# Mutating a minibinder against a DinB-like protein

The target is a DinB-like domain-containing protein from the Bacteroidota/Chlorobiota group.

Target sequence: MTKSEIPVMPKFFDRYINLAGNDWLLLDALTQGASFEDLIPAQTLERLGDLRYAPGKWTVKDILQHIIDTERIMSYRAMRLSRNDQTPLPGFDEEKFGEMAMGSRRTIPDLYDEYTAVRKSNIALFSSFDEEMLLRTGTCSDQKISVLALGFVLVGHATHHVNVINERYLPLLA

Starting binder sequence: SREDMIPVRVDGDVYYAKDYEEAFKILKDIARELGAEKLASDIEDFYDVKGMDNPLEGIAKMAEKIKEEIEYQELNQ

A model of the two together, with the target as the first chain:
């Protein structure tokens, strides 16, 4: 299914969904993003090290940790909604999660391995959904969203942060 | 209409934004007008980099930081 088949567009998460191509099939897009090495080479993140684009901002390790955390949370939401669970699901504080995760103390290989493992799990999860399950909706962080939309949020959120690294962090290596 | 807009409430003032991008721009611009450049940078980073699971809570959090800055400046004058 493509993003044009999303039954209700979320008002804030649409900014991530809009980064996905109009003709992308969800499972193909998730699979194409399965290797973080193909998005940004590990050597690039090693060269960036502990650099921050301004005081108090995240390191690239913090960003990758955040991508992994977000992927787990969005896939958890997708799994619950796919089971037609109508329990309103809470939001999370990304800034506090970034602070408390201490991602900057981890190694780049460990973070890349975890990203790969989490994405592989999510490809399996989304592959298990039929069209009816993908169109199911629920409430996440006070916003109505479908399982299909959560899938494209995963794709676009990772793309968004790759764009942030390329635009704000890579120039630091000049 | 205003019922489709996002209210941005800062220190007793209300601004209306068409979307969340404009809402955080309003907050950033207010911080810059106060001369609080670090706060303006933090608001931009909060929107652009950290992401937000609940953007209305994000607006309220940044508005509170602006209110604290206003109070700080008033106490130091």
């Amino acid at each position: 299914m493509t993003k044009s088949e999303i039954p209700v567009m979320p008002k804030f998460f649409d900014r991530y969904i809009n980064l996905a191509g109009n003709d992308w099939l969800l499972l193909d897009a998730l699979t194409q993003g399965a290797s973080f090495e193909d998005l940004i080479p590990a050597q690039t993140l090693e060269r960036l090290g502990d650099l921050r684009y301004a005081p108090g901002k995240w390191t690239v390790k913090d960003i990758l940790q955040h991508i992994i955390d977000t992927e787990r949370i969005m896939s958890y939401r997708a799994m619950r909604l796919s089971r037609n669970d109508q329990t309103p699901l809470p939001g999370f504080d990304e800034e506090k999660f970034g602070e408390m995760a201490m991602g900057s103390r981890r190694t780049i290989p460990d973070l890349y391995d975890e990203y790969t493992a989490v994405r592989k799990s999510n490809i399996a999860l989304f592959s298990s959904f039929d069209e009816e399950m993908l169109l199911r909706t629920g409430t996440c962080s006070d916003q109505k969203i479908s399982v299909l939309a959560l899938g494209f949020v995963l794709v676009g959120h990772a793309t968004h942060h790759v764009n942030v690294i390329n635009e704000r962090y890579l120039p630091l290596l000049a | 209409s205003r019922e489709d807009m996002i209210p941005v409430r800062v220190d007793g003032d209300v601004y209306y934004a068409k979307d969340y991008e404009e809402a955080f721009k309003i907050l950033k611009d207010i911080a810059r007008e106060l001369g609080a450049e670090k706060l303006a940078s933090d608001i931009e980073d909060f929107y652009d980099v950290k992401g937000m699971d609940n953007p209305l809570e994000g607006i309220a959090k940044m508005a509170e930081k602006i209110k604290e800055e206003i109070e700080y400046q008033e106490l130091n004058q």

All structures and binding effects here are predictions from computer-generated interfaces, not measurements.

## Step 1: Ser41→Tyr, Asp42→Tyr, Gly51→Ile and Asp53→Trp

With Ser41→Tyr, Asp42→Tyr, Gly51→Ile and Asp53→Trp, the binder ranks far worse than the starting design, which remains the template, the best design so far. Originally, Ser41 and Asp42 on the binder's second helix hold target Lys57 by a hydrogen bond and a salt bridge. In the following loop, Gly51 only grazes the target, while Asp53 pairs with target Arg77. The mutant cannot be placed reliably, and no single mutation can be blamed.

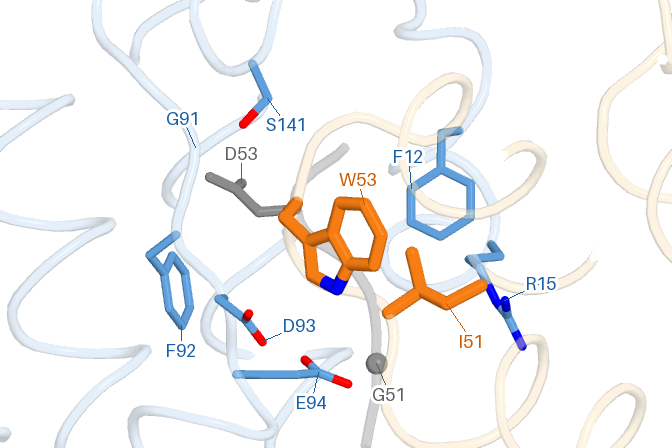
Asp53→Trp and Gly51→Ile, with old side chains in gray, new ones in orange, and target residues including Phe12, Phe92 and Glu94 in blue. Dashes in these pictures mark polar contacts in a single prediction; the text goes by what most predictions agree on, which may be fewer bonds.

## Step 2: Pro55→Ala

Pro55→Ala is predicted to be harmful, so proline stays. Both residues lie against target Phe12 from the start of the binder's third helix, so the contacts do not explain the difference. Proline's ring may offer more nonpolar surface or steady the backbone where the loop ends.

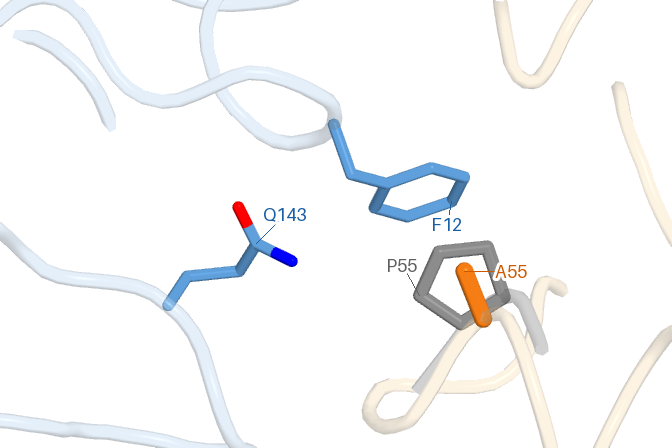
Pro55→Ala, shown with target Phe12 and Gln143.

## Step 3: Gly51→Leu

The modelled interface improves with Gly51→Leu, which enters the template. Glycine only brushes target Tyr16 and Glu94, whereas leucine rests against target Phe12 and makes a backbone hydrogen bond with Tyr16. Covering an aromatic ring with a nonpolar side chain is a plausible source of the gain. Elsewhere, binder Asp45 gains salt bridges to target Lys57 and Arg168, although binder Ser41 loses its hydrogen bonding to Lys57.

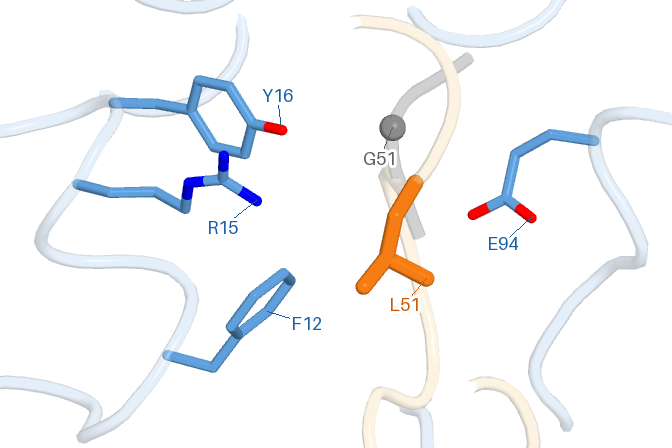
Gly51→Leu, shown with target Phe12, Arg15, Tyr16 and Glu94.

## Step 4: Met52→Ala

Met52→Ala is predicted to boost binding and is carried forward. Methionine reaches from the binder's loop in among target residues including Phe13, Tyr16, His66, Met74, Glu94 and His157. Alanine gives up that packing but keeps the backbone hydrogen bond to Glu94, and binder Asn54 gains a hydrogen bond to target Ser141. More contact is not always better: methionine may crowd this partly polar pocket, while alanine may let the loop settle.

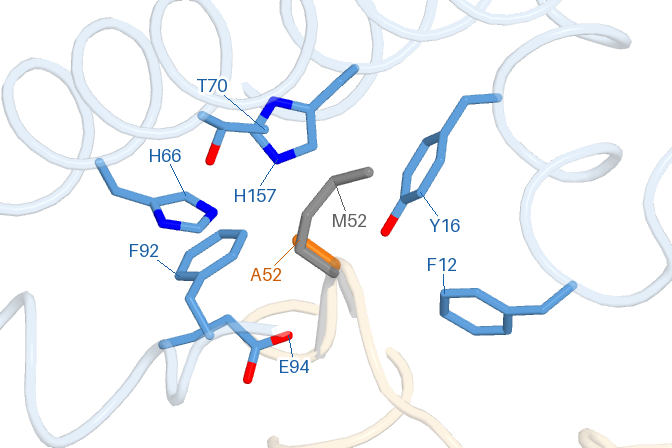
Met52→Ala among target residues including Tyr16, His66, Glu94 and His157.

## Step 5: Asp53→Tyr

After Asp53→Tyr, the binder is far less likely to bind, by the model, and the template is unchanged. This loop aspartate forms a salt bridge with target Arg77 and hydrogen bonds with target Ser141 and the Phe92 backbone, while its own backbone engages target Glu94 and Ser141. The tyrosine variant has no dependable placement. A large, neutral ring probably cannot replace a compact carboxylate in this network.

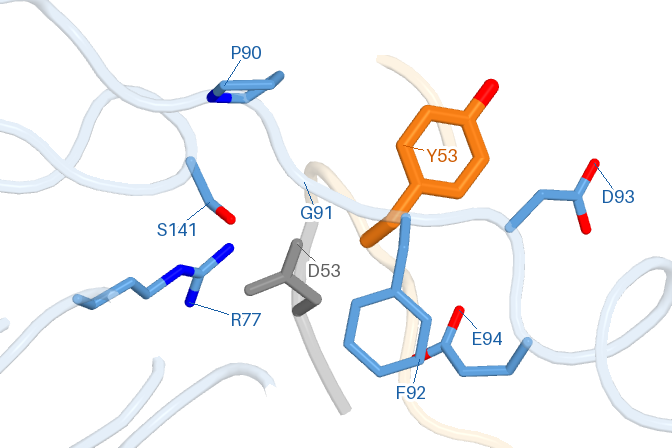
Asp53→Tyr, with target residues including Arg77, Phe92, Glu94 and Ser141.

## Step 6: Tyr20→Trp, Asp45→Tyr, Val49→Tyr and Asp53→Val

Combining Tyr20→Trp, Asp45→Tyr, Val49→Tyr and Asp53→Val is predicted to be very harmful, and none is kept. In the template, Tyr20 on the first helix meets target Lys11 and Phe12. On the second helix, Asp45 hydrogen-bonds to target Tyr53, and Val49 sits against target Trp58. The model cannot settle on a position for the mutant. Larger rings may crowd these sites, but losing Asp53 could be enough.

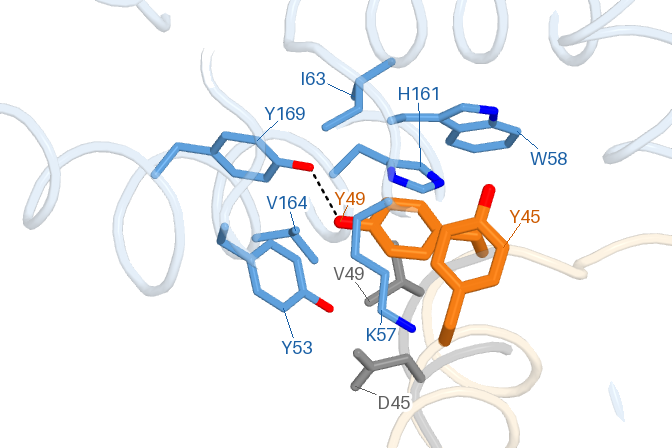
Val49→Tyr and Asp45→Tyr, with target residues including Tyr53, Lys57, Trp58 and Ile63.

## Step 7: Asp42→Leu

The modelled interface deteriorates sharply with Asp42→Leu, so the template keeps its aspartate. The salt bridge from the binder's second helix to target Lys57 disappears, and leucine hardly reaches the lysine. Although binder Asp45 also contacts that lysine in the template, the charge pairing at position 42 appears to matter in its own right.

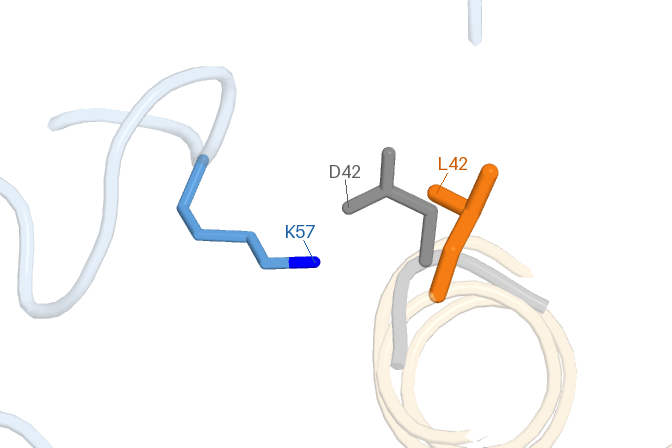
Asp42→Leu, shown with target Lys57.

## Step 8: Asp53→Val

Asp53→Val on its own ranks far worse and is discarded. No trustworthy bound arrangement emerges. Valine is close to aspartate in size, but its side chain can neither pair with target Arg77 nor hydrogen-bond to target Phe92 and Ser141. Lost polar chemistry would explain both this result and the tyrosine result better than bulk alone.

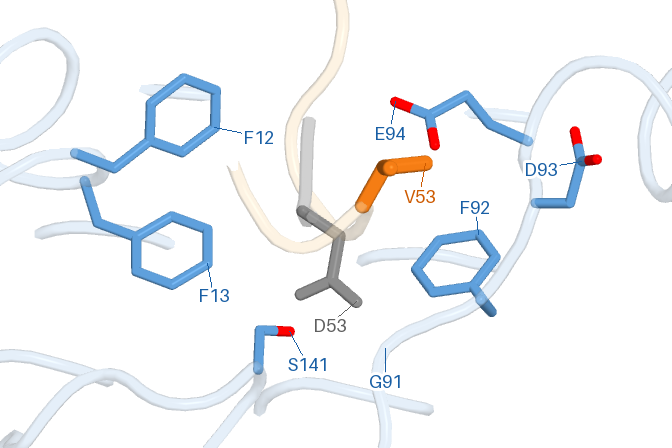
Asp53→Val, with target residues including Phe92, Glu94 and Ser141.

## Step 9: Leu51→Gly

The reversal Leu51→Gly is predicted to diminish binding, and leucine stays. Packing against target Phe12 and the backbone hydrogen bond to target Tyr16 give way to glancing contacts. Binder Asn54 also loses its bond to target Ser141, and binder Glu57 ends up near the like-charged target Asp142. Leucine thus seems useful with either methionine or alanine beside it, perhaps because it also restrains the loop.

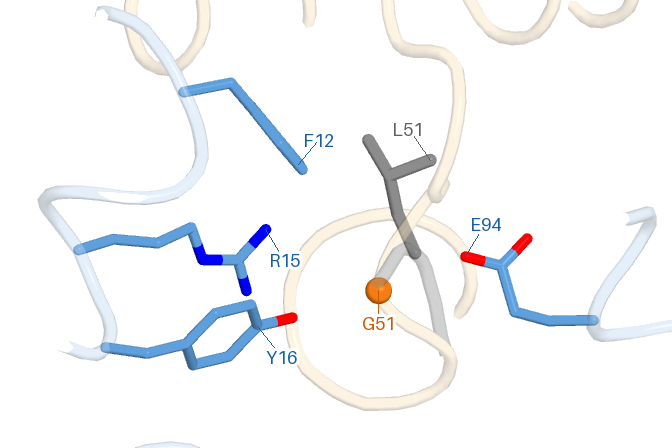
Leu51→Gly, shown with target Phe12, Arg15, Tyr16 and Glu94.

## Step 10: Asp53→Ile

By the model, Asp53→Ile makes the binder much less likely to bind, and it is not adopted. Its position on the target is uncertain, so no new contacts can be described. Isoleucine offers more nonpolar surface than valine, but that apparently does not compensate for removing the charged partner of target Arg77.

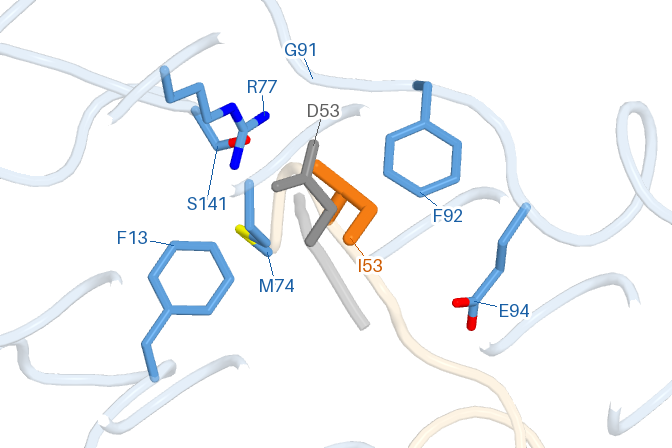
Asp53→Ile, with target residues including Met74, Arg77, Phe92 and Ser141.

## Step 11: Lys61→Gln

Lys61→Gln ranks worse, leaving the template as it is. From the binder's third helix, lysine forms salt bridges with target Asp93 and Glu95, whereas glutamine only skims Asp93. Glutamine is polar but shorter and neutral, which suggests that this acidic patch favors a positive charge with enough reach.

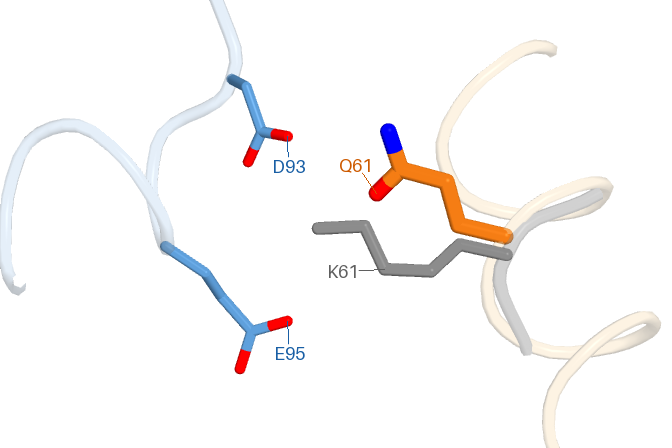
Lys61→Gln, shown with target Asp93 and Glu95.

## Step 12: Asp45→Tyr, Asp48→Gln, Lys50→Leu and Leu51→Phe

With Asp45→Tyr, Asp48→Gln, Lys50→Leu and Leu51→Phe, the modelled interface deteriorates greatly, and the set is dropped. Much of the packing survives: binder Tyr45 meets target Tyr53 and Lys57, Leu50 meets target Trp58 and Glu95, and Phe51 meets target Phe12. However, the salt bridges from position 48 to target Arg168 and from position 50 to Glu95 vanish, as does the hydrogen bond to Tyr53.

These losses may outweigh the new links from Tyr45 to the Trp58 backbone and from binder Glu44 to Arg168, but the individual effects cannot be separated.

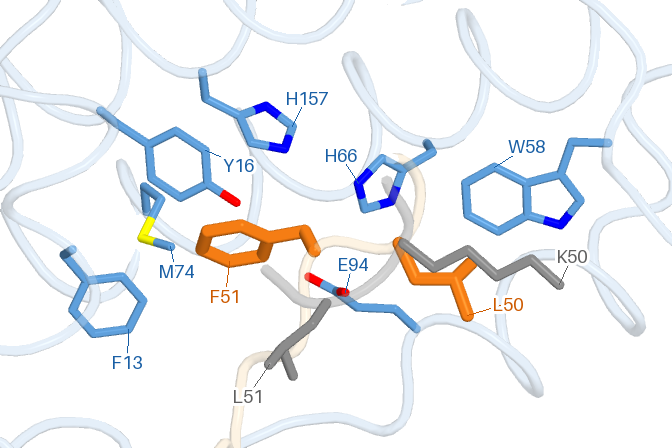
Leu51→Phe and Lys50→Leu, with target residues including Phe13, Tyr16, Trp58 and Glu94.

## Step 13: Lys50→Arg

Lys50→Arg is predicted to be harmless but no real improvement, so lysine remains. Arginine preserves the second helix's contact with target Trp58 and salt bridge to target Glu95, and adds a hydrogen bond to the backbone of target Gly56. Meanwhile, binder Asp48 loses its pairing with target Arg168, and binder Ala52 and Asp53 lose their backbone bonds to target Glu94. Gains and losses may roughly cancel.

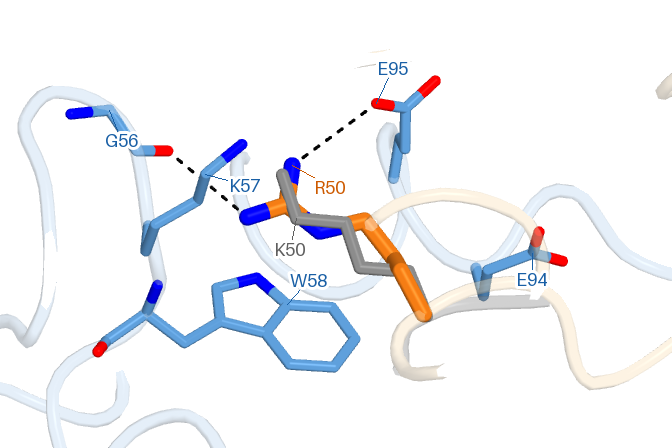
Lys50→Arg, with target residues including Gly56, Trp58 and Glu95.

## Step 14: Asp48→Ser, Leu51→Tyr, Asp53→Glu and Lys61→Asn

Together, Asp48→Ser, Leu51→Tyr, Asp53→Glu and Lys61→Asn are predicted to diminish binding severely and are set aside. The complex is too uncertain to interpret. Serine and asparagine remove charges that pair with target Arg168 and with target Asp93 and Glu95, respectively, while tyrosine adds bulk near target Phe12. Glutamate keeps the charge at position 53 but may be too long, a possibility this combination cannot test.

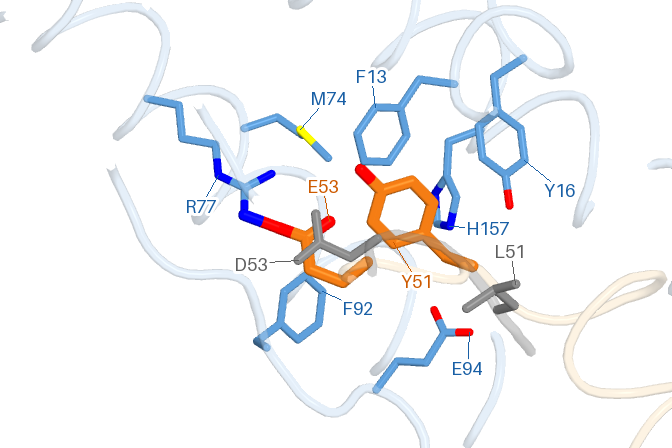
Asp53→Glu and Leu51→Tyr, with target residues including Tyr16, Arg77 and Phe92.

## Step 15: Tyr47→Glu, Lys50→Leu, Ala52→Trp and Asp53→Trp

The variant carrying Tyr47→Glu, Lys50→Leu, Ala52→Trp and Asp53→Trp ranks far worse, and the template stands. The mutations remove the ring that lies against target Arg15 and the charges that pair with target Glu95 and Arg77. No reliable binding mode is found. Adjacent tryptophans may overfill the space around the loop, though losing Asp53 could again suffice.

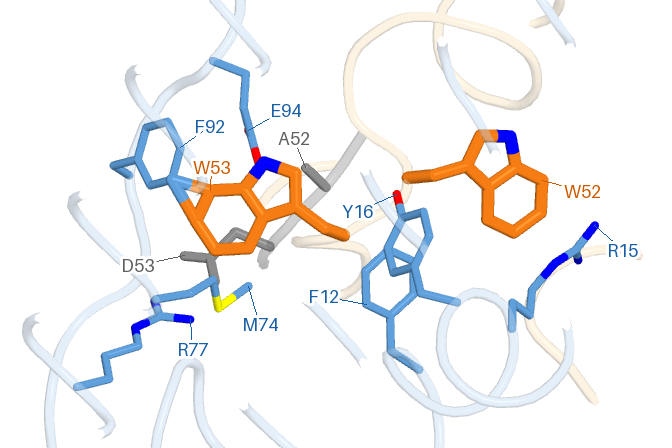
Asp53→Trp and Ala52→Trp, with target residues including Tyr16, Met74, Arg77 and Phe92.

## Step 16: Asp42→Trp, Leu51→His, Ala52→His and Asp53→His

Asp42→Trp, Leu51→His, Ala52→His and Asp53→His are jointly predicted to be very harmful, so none carries forward. The model gives no clear placement. Both aspartates, the partners of target Lys57 and Arg77, are sensitive even to single mutations. Histidine cannot supply a negative charge, and a run of rings probably fits poorly where the loop meets target Phe12 and Glu94.

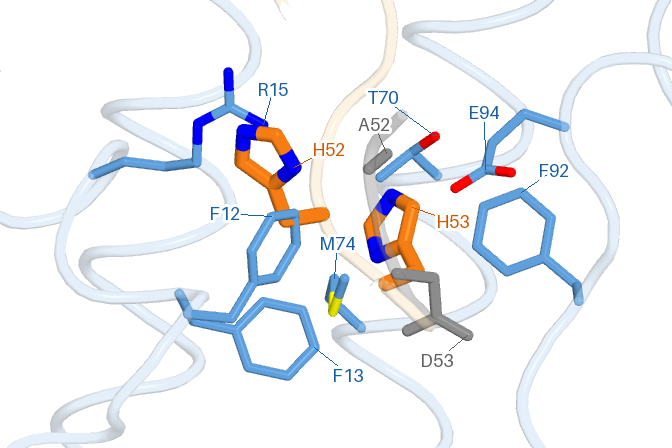
Asp53→His and Ala52→His laid onto the template's pose, with target residues including Phe12, Met74, Phe92 and Glu94.

## Step 17: Asp11→Asn, Phe46→Tyr, Asp48→Leu and Glu57→Lys

Asp11→Asn, Phe46→Tyr, Asp48→Leu and Glu57→Lys are jointly predicted to be helpful, and all enter the template. On the second helix, Leu48 keeps the backbone hydrogen bond to target His160 and trades the salt bridge with target Arg168 for packing against Arg168 and target Val164. Binder Glu44 takes over the pairing with that arginine.

Binder Tyr46 lies against target Glu95 as phenylalanine does, and loop position 11 has no lasting target contact before or after. Lys57 on the binder's third helix only grazes target Asp142, though its charge may suit that neighbor better. The added nonpolar contact is an appealing explanation, but no mutation here is tested alone.

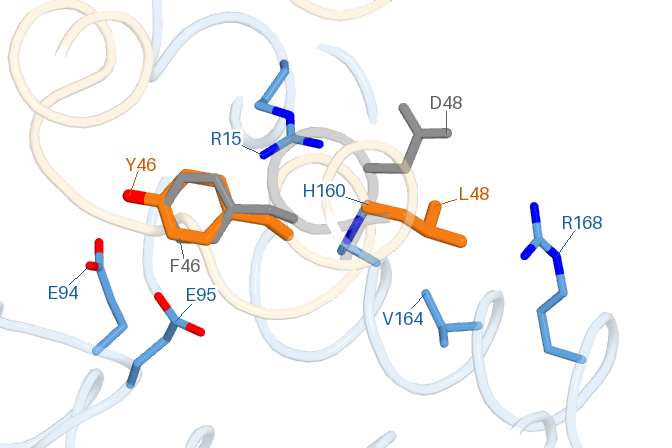
Asp48→Leu and Phe46→Tyr, with target residues including Glu95, His160, Val164 and Arg168.

## The resulting design

The best design overall ranks far better than the start, and its interface is predicted with confidence. It carries Asp11→Asn, Phe46→Tyr, Asp48→Leu, Gly51→Leu, Met52→Ala and Glu57→Lys.

Final binder sequence: SREDMIPVRVNGDVYYAKDYEEAFKILKDIARELGAEKLASDIEDYYLVKLADNPLKGIAKMAEKIKEEIEYQELNQ

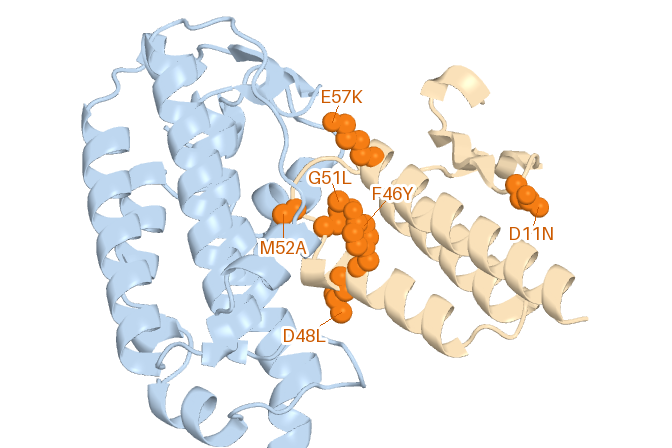
The whole final complex, with the target in pale blue, the binder in pale orange and side chains that differ from the start as orange spheres.

## What this target wants from a binder

The predictions favor an interface carried by the binder's second helix and the loop after it, anchored by Asp42 against target Lys57 and Asp53 against target Arg77, Phe92 and Ser141. They also favor positive charge facing target Asp93 and Glu95: lysine at binder position 61, and lysine or arginine at 50.

Around these anchors, the model prefers binder Leu51 and Pro55 against target Phe12, and a small alanine over methionine at 52. Leucine at 48, with binder Glu44 pairing with target Arg168, is supported only as part of a combination. Binder Tyr20, Asp45, Tyr47 and Val49 also line the interface, but are never mutated alone.

The predictions argue most strongly against replacing either anchoring aspartate with a hydrophobic side chain. They also disfavor glycine at 51, alanine at 55 and removing the charge at 61. Added nonpolar surface appears to help where it fits and leaves the anchoring charge pairs intact.